The binder, an antibody Fv, covers a patch of a bacterial Holliday junction resolvase made of one face of a helix, the turn at its end and the strand that follows.

Target sequence: MVNGKQKGSAGERELAGKLREHGFTARRSQQFCGAAGDSDVLCTELAEYHIECKRVEKLNVDNAMDQSLRDCKDKTPIVCHRRNHKPWLVTMYLEDWLKLVKNER

Starting binder: VH: EVQLVESGGGLVQPGGSLRLSCAASGFTVYSYAIHWVRQAPGKGLEWVAAISVRFGLIYYADSVKGRFTISADTSKNTAYLQMNSLRAEDTAVYYCSRIAEGEGGNVWGQGTLVTVSS VL: DIQMTQSPSSLSASVGDRVTITCRASQDTYDAVAWYQQKPGKAPKLLIYSADNLDSGVPSRFSGSRSGTDFTLTISSLQPEDFATYYCQQLVDYPYTFGQGTKVEIK

Computed backbone of the complex, before any changes:
Amino acid sequence: MVNGKQKGSAGERELAGKLREHGFTARRSQQFCGAAGDSDVLCTELAEYHIECKRVEKLNVDNAMDQSLRDCKDKTPIVCHRRNHKPWLVTMYLEDWLKLVKNER
Amino acid sequence: EVQLVESGGGLVQPGGSLRLSCAASGFTVYSYAIHWVRQAPGKGLEWVAAISVRFGLIYYADSVKGRFTISADTSKNTAYLQMNSLRAEDTAVYYCSRIAEGEGGNVWGQGTLVTVSS
Amino acid sequence: DIQMTQSPSSLSASVGDRVTITCRASQDTYDAVAWYQQKPGKAPKLLIYSADNLDSGVPSRFSGSRSGTDFTLTISSLQPEDFATYYCQQLVDYPYTFGQGTKVEIK
């Protein structure tokens, strides 16, 4: 029987593995220590981001972004999310995306 | 069907150079990190280097840093390991691999032997 | 660098035996450890990823577990095709170091 915590950790392992496929240094955050505000997935090359990971068929994007924002501290809040048989997607606030686009000039 | 094929191994004298190739099929080297791992005769596995072309990430083991250069040519779908200032302890079978967890598969080539001997 | 200390270096076992191989990491690797099987003259083959997940097509007699920085590969009932050398590898930080290997021989 799968519970919400076990389901979440499987998605986090999947995301970390996906990042490692691309050469990034990534792993699941250690949730047992009760470290509030830690990313669900830690990635050295993406240290400026707070990553919330959602592996669900129906995502409430606003609630997920609100959670990421509450936990992100000084980092940029993002949500990485995926449905079955679909690619991983990243959701971020428009202003954060605009900063990325402008800096790429 | 995902495949990696190494080539370019051979006999070389100490201080010499050799370039290994890792030809990929069934996926693009642009999209996945490619790793080199070596195994000296009768010994264990040693990670050597990695490249992600798409994200500009390159890493080396300390034992080869400054002597080996990892690169890739996406138009040929091939990664390379340029090995300079070769030493006897570089003698090994060299594998290239793509690390993927779950679906998509962890993939290794057959290996190519490099022998550094006088 | 993270060291992976693997034990034993070798073991002899009979078909049907339960075999346990361990790796200890010198630093926290979380669950980012993989196990490989290698037969003579062949490339390594992934068995376990993220400490306890079976790769596709790997027989269920293989299992992995983690306790802190200690990792275990277990073969519940050894089969003739399982005689090989086994390696752990940490994937948390470069260089992605391997354990020194465990050779499993038939006796």

All structures and affinities here are computed predictions, and none has been checked by experiment. Binder residues carry the prefix H: (heavy chain) or L: (light chain) and are numbered sequentially along each chain. Target residues have no prefix, so H22 is a target histidine.

At the start, the heavy chain holds the end of the helix and the turn, from R20 to F24, and reaches E45. The light chain mainly faces R13 on the helix and R27 and R28 on the strand. Each variant is compared with the parent, the best design up to that point.

What does H:L57N do in CDR-H2, where the leucine rests against G23 and F24?

Result: Predicted affinity is far lower, and the model cannot place the binder reliably. A polar amide is probably a poor substitute for a hydrophobic side chain covering the turn and the F24 ring.

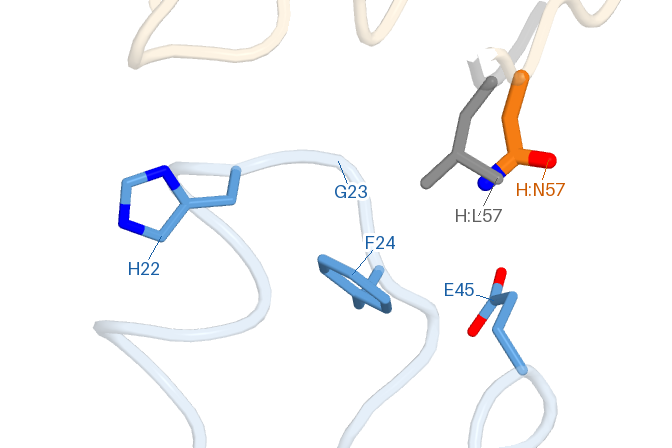
H:L57N laid onto the parent's pose near H22, G23, F24 and E45, with the old side chain gray, the new one orange and target residues blue. These views use one predicted model apiece and draw its polar contacts as dashes; the discussion ignores those that don't recur across predictions.

How does CDR-L3 respond to L:Y94E with L:Y96H? L:Y94 hydrogen-bonds to the G23 backbone, while L:Y96 only grazes R20, F24 and T25.

Result: The pair is expected to reduce affinity greatly, and no dependable binding mode emerges. Replacing two large rings with smaller, more polar groups may leave the turn poorly covered, though either mutation could be responsible.

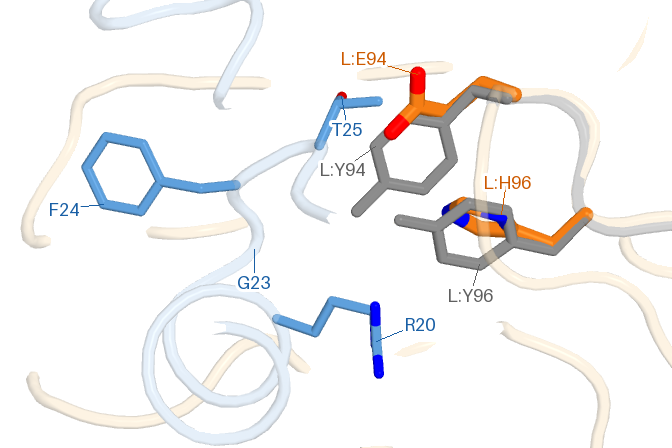
L:Y94E and L:Y96H laid onto the parent's pose, with R20, G23, F24 and T25.

What follows from H:A33H with L:Y30E? In CDR-H1, the alanine makes a backbone-to-backbone hydrogen bond with E21; in CDR-L1, the tyrosine lies against R27 and Q30.

Result: Predicted affinity is much lower, with the placement uncertain. Glutamate seems a reasonable neighbor for arginine, so suspicion falls on the histidine, which may crowd the close approach of the backbones.

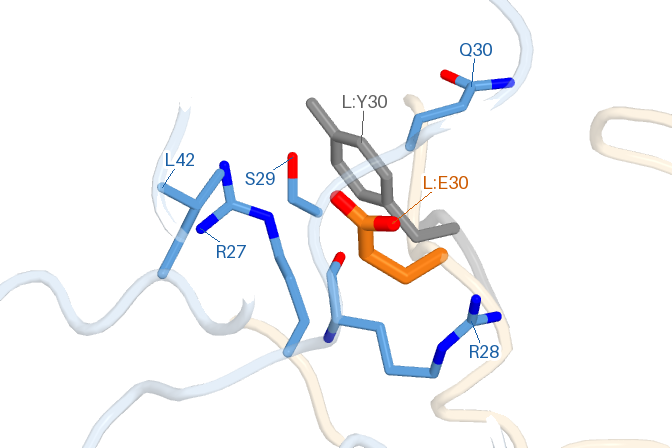
L:Y30E laid onto the parent's pose, with R27, R28, S29, Q30 and L42.

What happens when H:F55Y accompanies L:Y30L? The CDR-H2 phenylalanine sits against H22 and F24, and L:Y30 against R27 and Q30.

Result: This variant is expected to reduce affinity, and its pose is unreliable. The added hydroxyl may fit poorly beside the target's rings, or leucine may offer too little to a polar, positive surface.

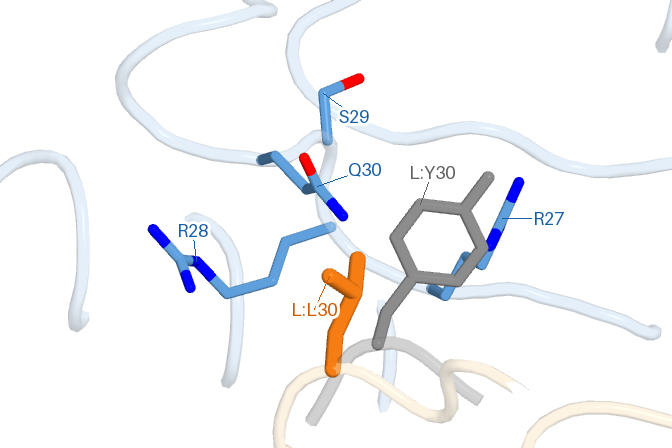
L:Y30L with R27, R28, S29 and Q30.

How does L:Y30D fare with L:S50Y? L:Y30 touches R27 and Q30, and the CDR-L2 serine scarcely reaches R13 and R20.

Result: Predicted affinity is far higher, and this variant becomes the parent. L:D30 lies against R28, forming a salt bridge and a hydrogen bond to its backbone, while L:D28 gains a salt bridge with R27. L:Y50 settles against R13 and G17. Matching the strand's charge and covering the helix where glycine leaves room may both contribute.

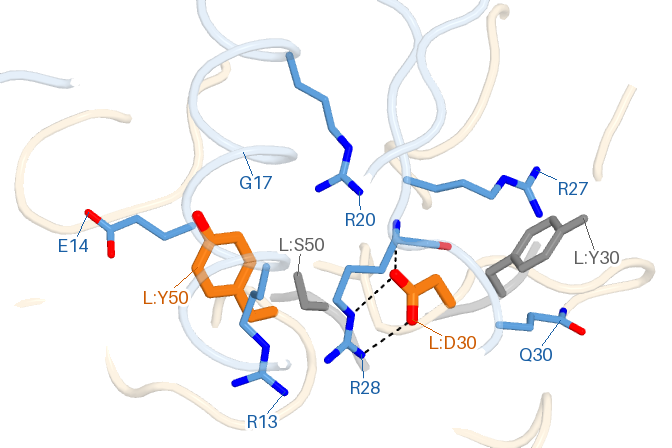
L:Y30D and L:S50Y with R13, E14, G17, R20, R27, R28 and Q30.

What is the effect of L:Y50L with L:D93G? The tyrosine covers R13 and G17, and the CDR-L3 aspartate just brushes T25.

Result: Predicted affinity is lower. L:L50 makes a backbone hydrogen bond with R13 but lacks the ring's packing, while L:G93 remains marginal to T25. Lost helix coverage is a plausible cause, although glycine could also loosen CDR-L3.

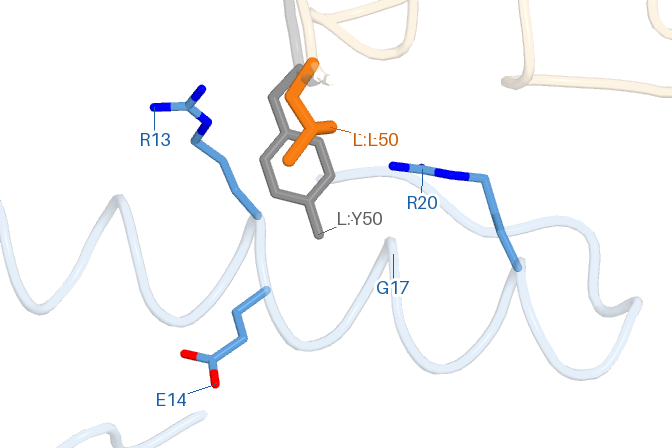
L:Y50L with R13, E14, G17 and R20.

What comes of H:L57F with H:A100E? The leucine contacts G23, F24 and E45 in this parent, and the CDR-H3 alanine lies against E21.

Result: Together they are expected to reduce affinity. H:F57 keeps the leucine's partners, but H:E100 brings a negative charge up against E21, and that repulsion is the likeliest cause. The G23 backbone also trades its hydrogen bond from L:Y94 for one from H:Y59, and L:D28 loses a hydrogen bond to Q30.

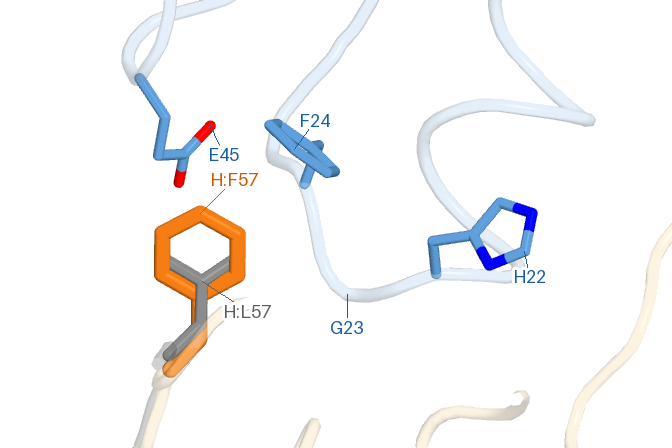
H:L57F with H22, G23, F24 and E45.

What does L:A32W do at a CDR-L1 position where alanine makes only faint contact with R20?

Result: Predicted affinity is far lower. The tryptophan reaches R13, A16, G17 and R20, but the H:E101–R20 and L:D28–R27 salt bridges disappear, as does the L:D30 hydrogen bond to R28. H:E101 gains a backbone hydrogen bond with E21 yet ends up beside the like-charged E14. The bulky ring appears to win its contacts by displacing more valuable ones.

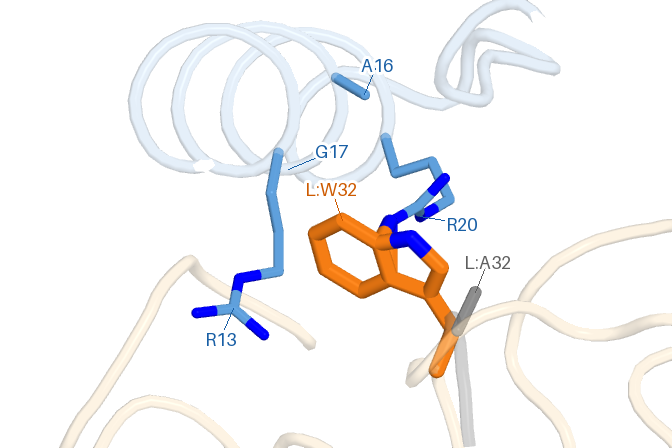
L:A32W with R13, A16, G17 and R20.

How does the binder take H:A33Y with L:D52I? The alanine's backbone bonds to that of E21, and the CDR-L2 aspartate forms a salt bridge with R13.

Result: The combination is expected to reduce affinity sharply, and the model settles on no trustworthy arrangement. Isoleucine cannot pair with arginine's charge, and tyrosine may be too large for the end of the helix.

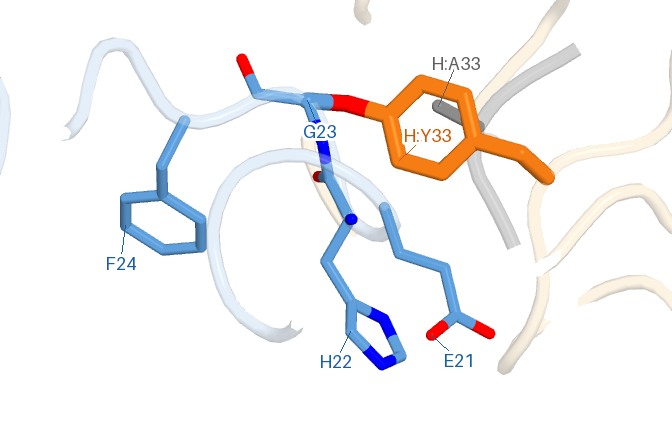
H:A33Y with E21, H22, G23 and F24.

What about H:A33N with L:D93T, changing the same E21-bonded alanine and the aspartate at the edge of T25?

Result: Predicted affinity is much lower, and the complex is again poorly defined. Histidine, tyrosine and asparagine at H:33 have each come with a large predicted loss. That suggests little room there, although each had a companion mutation.

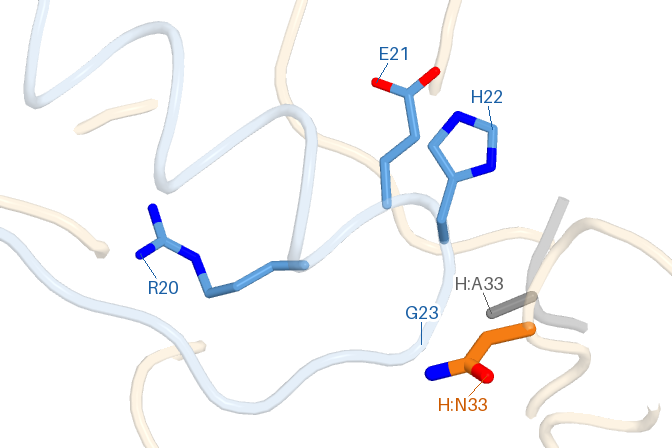
H:A33N with R20, E21, H22 and G23.

What does H:L57F do alone, replacing the leucine that meets G23, F24 and E45?

Result: It is expected to enhance affinity and joins the parent. Phenylalanine touches the same residues, perhaps covering the turn more fully, and H:Y59 again takes over the G23 hydrogen bond from L:Y94. This singles out H:A100E as the harmful member of the earlier pair.

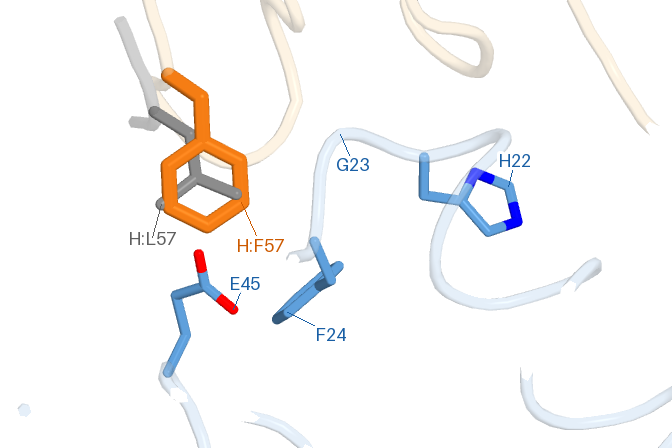
H:L57F with H22, G23, F24 and E45.

What does L:D93S change, given the aspartate's light contact with T25?

Result: Predicted affinity is about the same, so the parent stays. Serine is just as peripheral, suggesting that the charge here matters little.

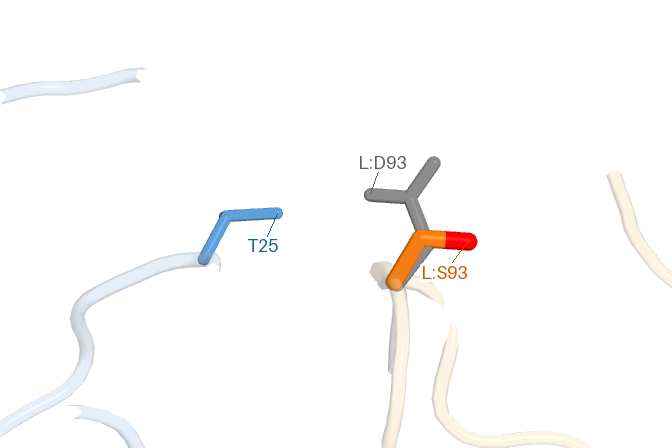
L:D93S with T25.

What happens with H:F57S and L:Y50D? The phenylalanine covers G23, F24 and E45, and the tyrosine leans on R13.

Result: Predicted affinity is far lower. H:S57 has no lasting contact, and the hydrogen bonds from H:Y59 to G23 and L:N53 to R13 are lost. L:D50 stays against R13 and forms salt bridges with it and R20, while L:D30 gains contact with R27. These additions evidently fail to offset the loss of the rings; uncovering the turn would fit the H:L57N outcome.

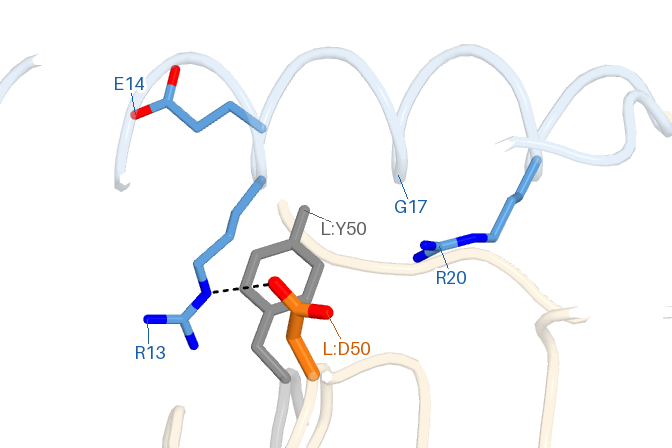
L:Y50D with R13, E14, G17 and R20.

How do H:F55V and L:T29L fare? The phenylalanine touches H22 and F24, whereas the CDR-L1 threonine has no persistent partner on the target.

Result: They are expected to reduce affinity greatly, leaving the binder's position in doubt. Valine may be too short to span the target's rings, though leucine could instead disturb the loop carrying L:D28 and L:D30.

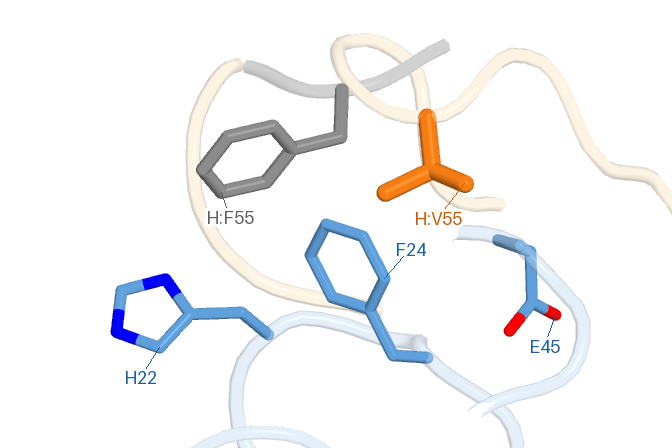
H:F55V with H22, F24 and E45.

What is the effect of H:T28S, at a CDR-H1 threonine that stays clear of the target?

Result: Predicted affinity hardly moves, and the mutation is not kept. Serine makes no regular contact either, as might be expected of a conservative change outside the interface.

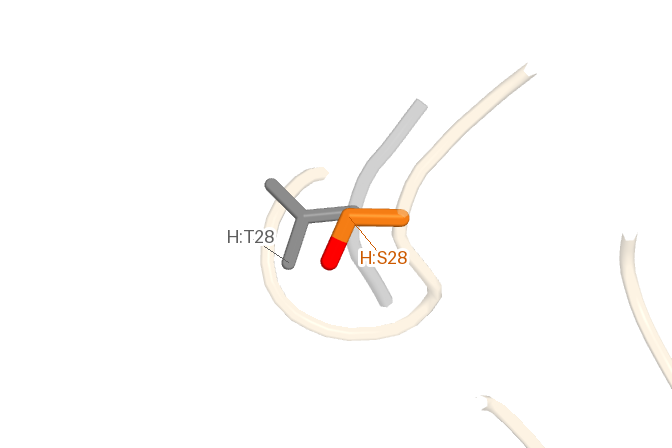
H:T28S, with no target residue close enough to draw.

What follows from H:F57L with L:N53S? The phenylalanine meets G23, F24 and E45, and the CDR-L2 asparagine hydrogen-bonds to R13.

Result: Predicted affinity is essentially unchanged, and the parent stands. Leucine keeps G23 and F24 but misses E45, and the G23 hydrogen bond returns from H:Y59 to L:Y94. L:S53 only skims R13, while L:Y50 regains contact with G17. Since phenylalanine was favored on its own, the serine may be compensating.

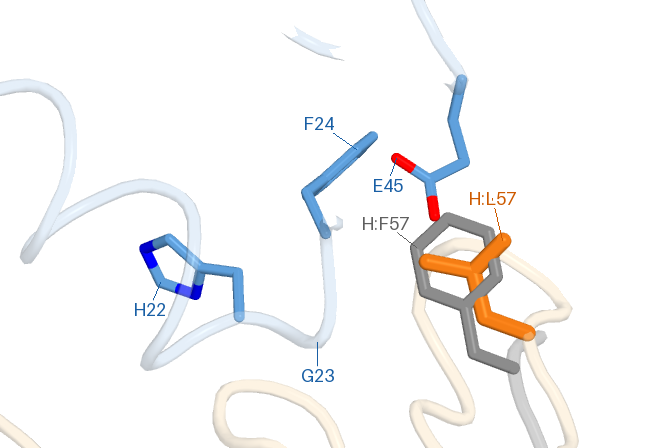
H:F57L with H22, G23, F24 and E45.

What does L:L91I do in CDR-L3, where leucine is only just within reach of R20?

Result: No real shift in affinity is predicted, so leucine remains. Isoleucine is similar in size and equally marginal. L:D30 gains contact with R27 and L:Y50 a hydrogen bond to the R13 backbone, without evident benefit.

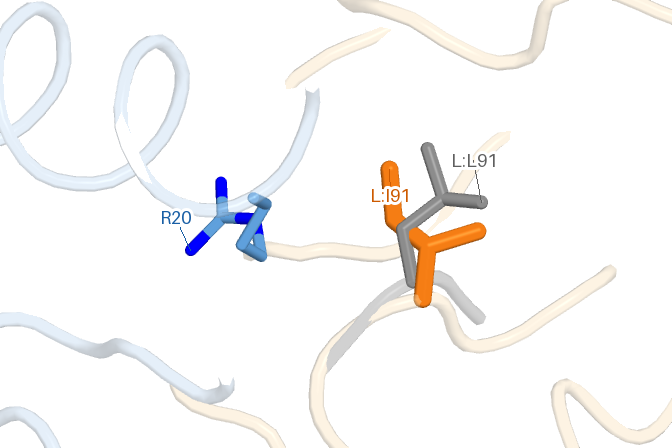
L:L91I with R20.

How does H:S31N fare with L:N53T? The CDR-H1 serine makes a backbone hydrogen bond with H22, and the asparagine hydrogen-bonds to R13.

Result: Predicted affinity is higher, and both mutations are kept. H:N31 preserves the bond to H22, L:T53 only grazes R13, and L:D30 gains contact with R27. These contacts do not clearly explain the improvement, and neither mutation can be credited alone.

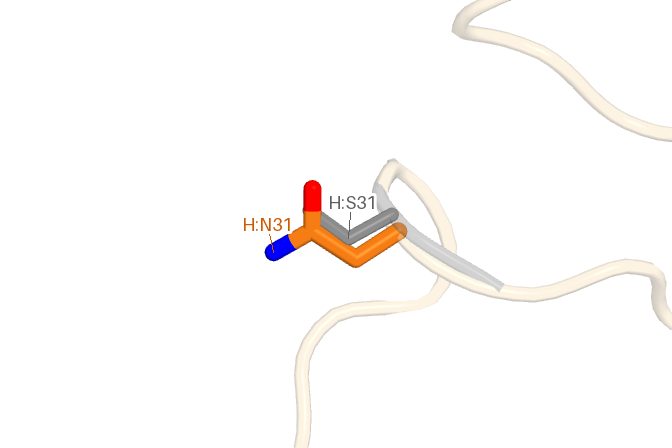
H:S31N, with no target residue close enough to draw.

That variant is the best overall, carrying H:S31N, H:L57F, L:Y30D, L:S50Y and L:N53T. Its interface is modelled with confidence, and its predicted affinity is far higher than that of the starting binder.

Final binder: VH: EVQLVESGGGLVQPGGSLRLSCAASGFTVYNYAIHWVRQAPGKGLEWVAAISVRFGFIYYADSVKGRFTISADTSKNTAYLQMNSLRAEDTAVYYCSRIAEGEGGNVWGQGTLVTVSS VL: DIQMTQSPSSLSASVGDRVTITCRASQDTDDAVAWYQQKPGKAPKLLIYYADTLDSGVPSRFSGSRSGTDFTLTISSLQPEDFATYYCQQLVDYPYTFGQGTKVEIK

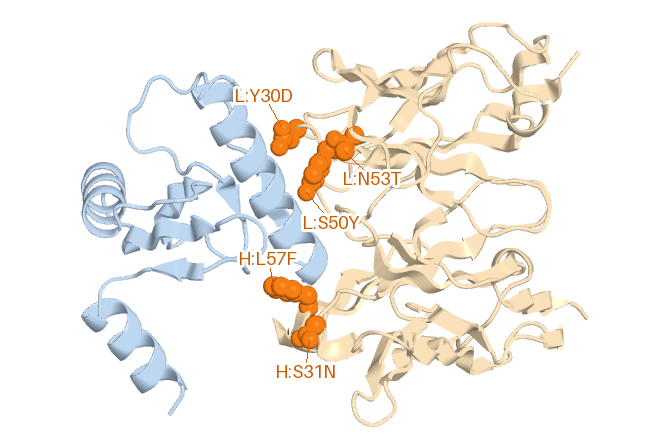
The final complex, with the target pale blue, the binder pale orange and the side chains that differ from the start as orange spheres.

The predictions favor hydrophobic cover over the turn and acidic partners for the arginines. At the turn, H:F55 lies against H22 and F24, and H:F57 against G23, F24 and E45. Leucine is workable at H:57, whereas small polar residues accompany large predicted losses. A tyrosine, H:Y59 or L:Y94, supplies a hydrogen bond to the G23 backbone.

Among the charges, L:D28 pairs with R27, L:D30 with R28, L:D31 with R13 and R28, L:D52 with R13, and H:E101 with R20. At L:50, the favored designs have tyrosine against the helix, and an extra acid there does not rescue its variant. H:28, L:91 and L:93 tolerate the modest changes tried on their own.

The predictions also favor keeping alanine at H:33, where the backbone meets E21, and at L:32, where tryptophan disrupts neighboring salt bridges. They argue against bulk at these two positions, against an acid at H:100 facing E21, and against any new contact that costs the established ones.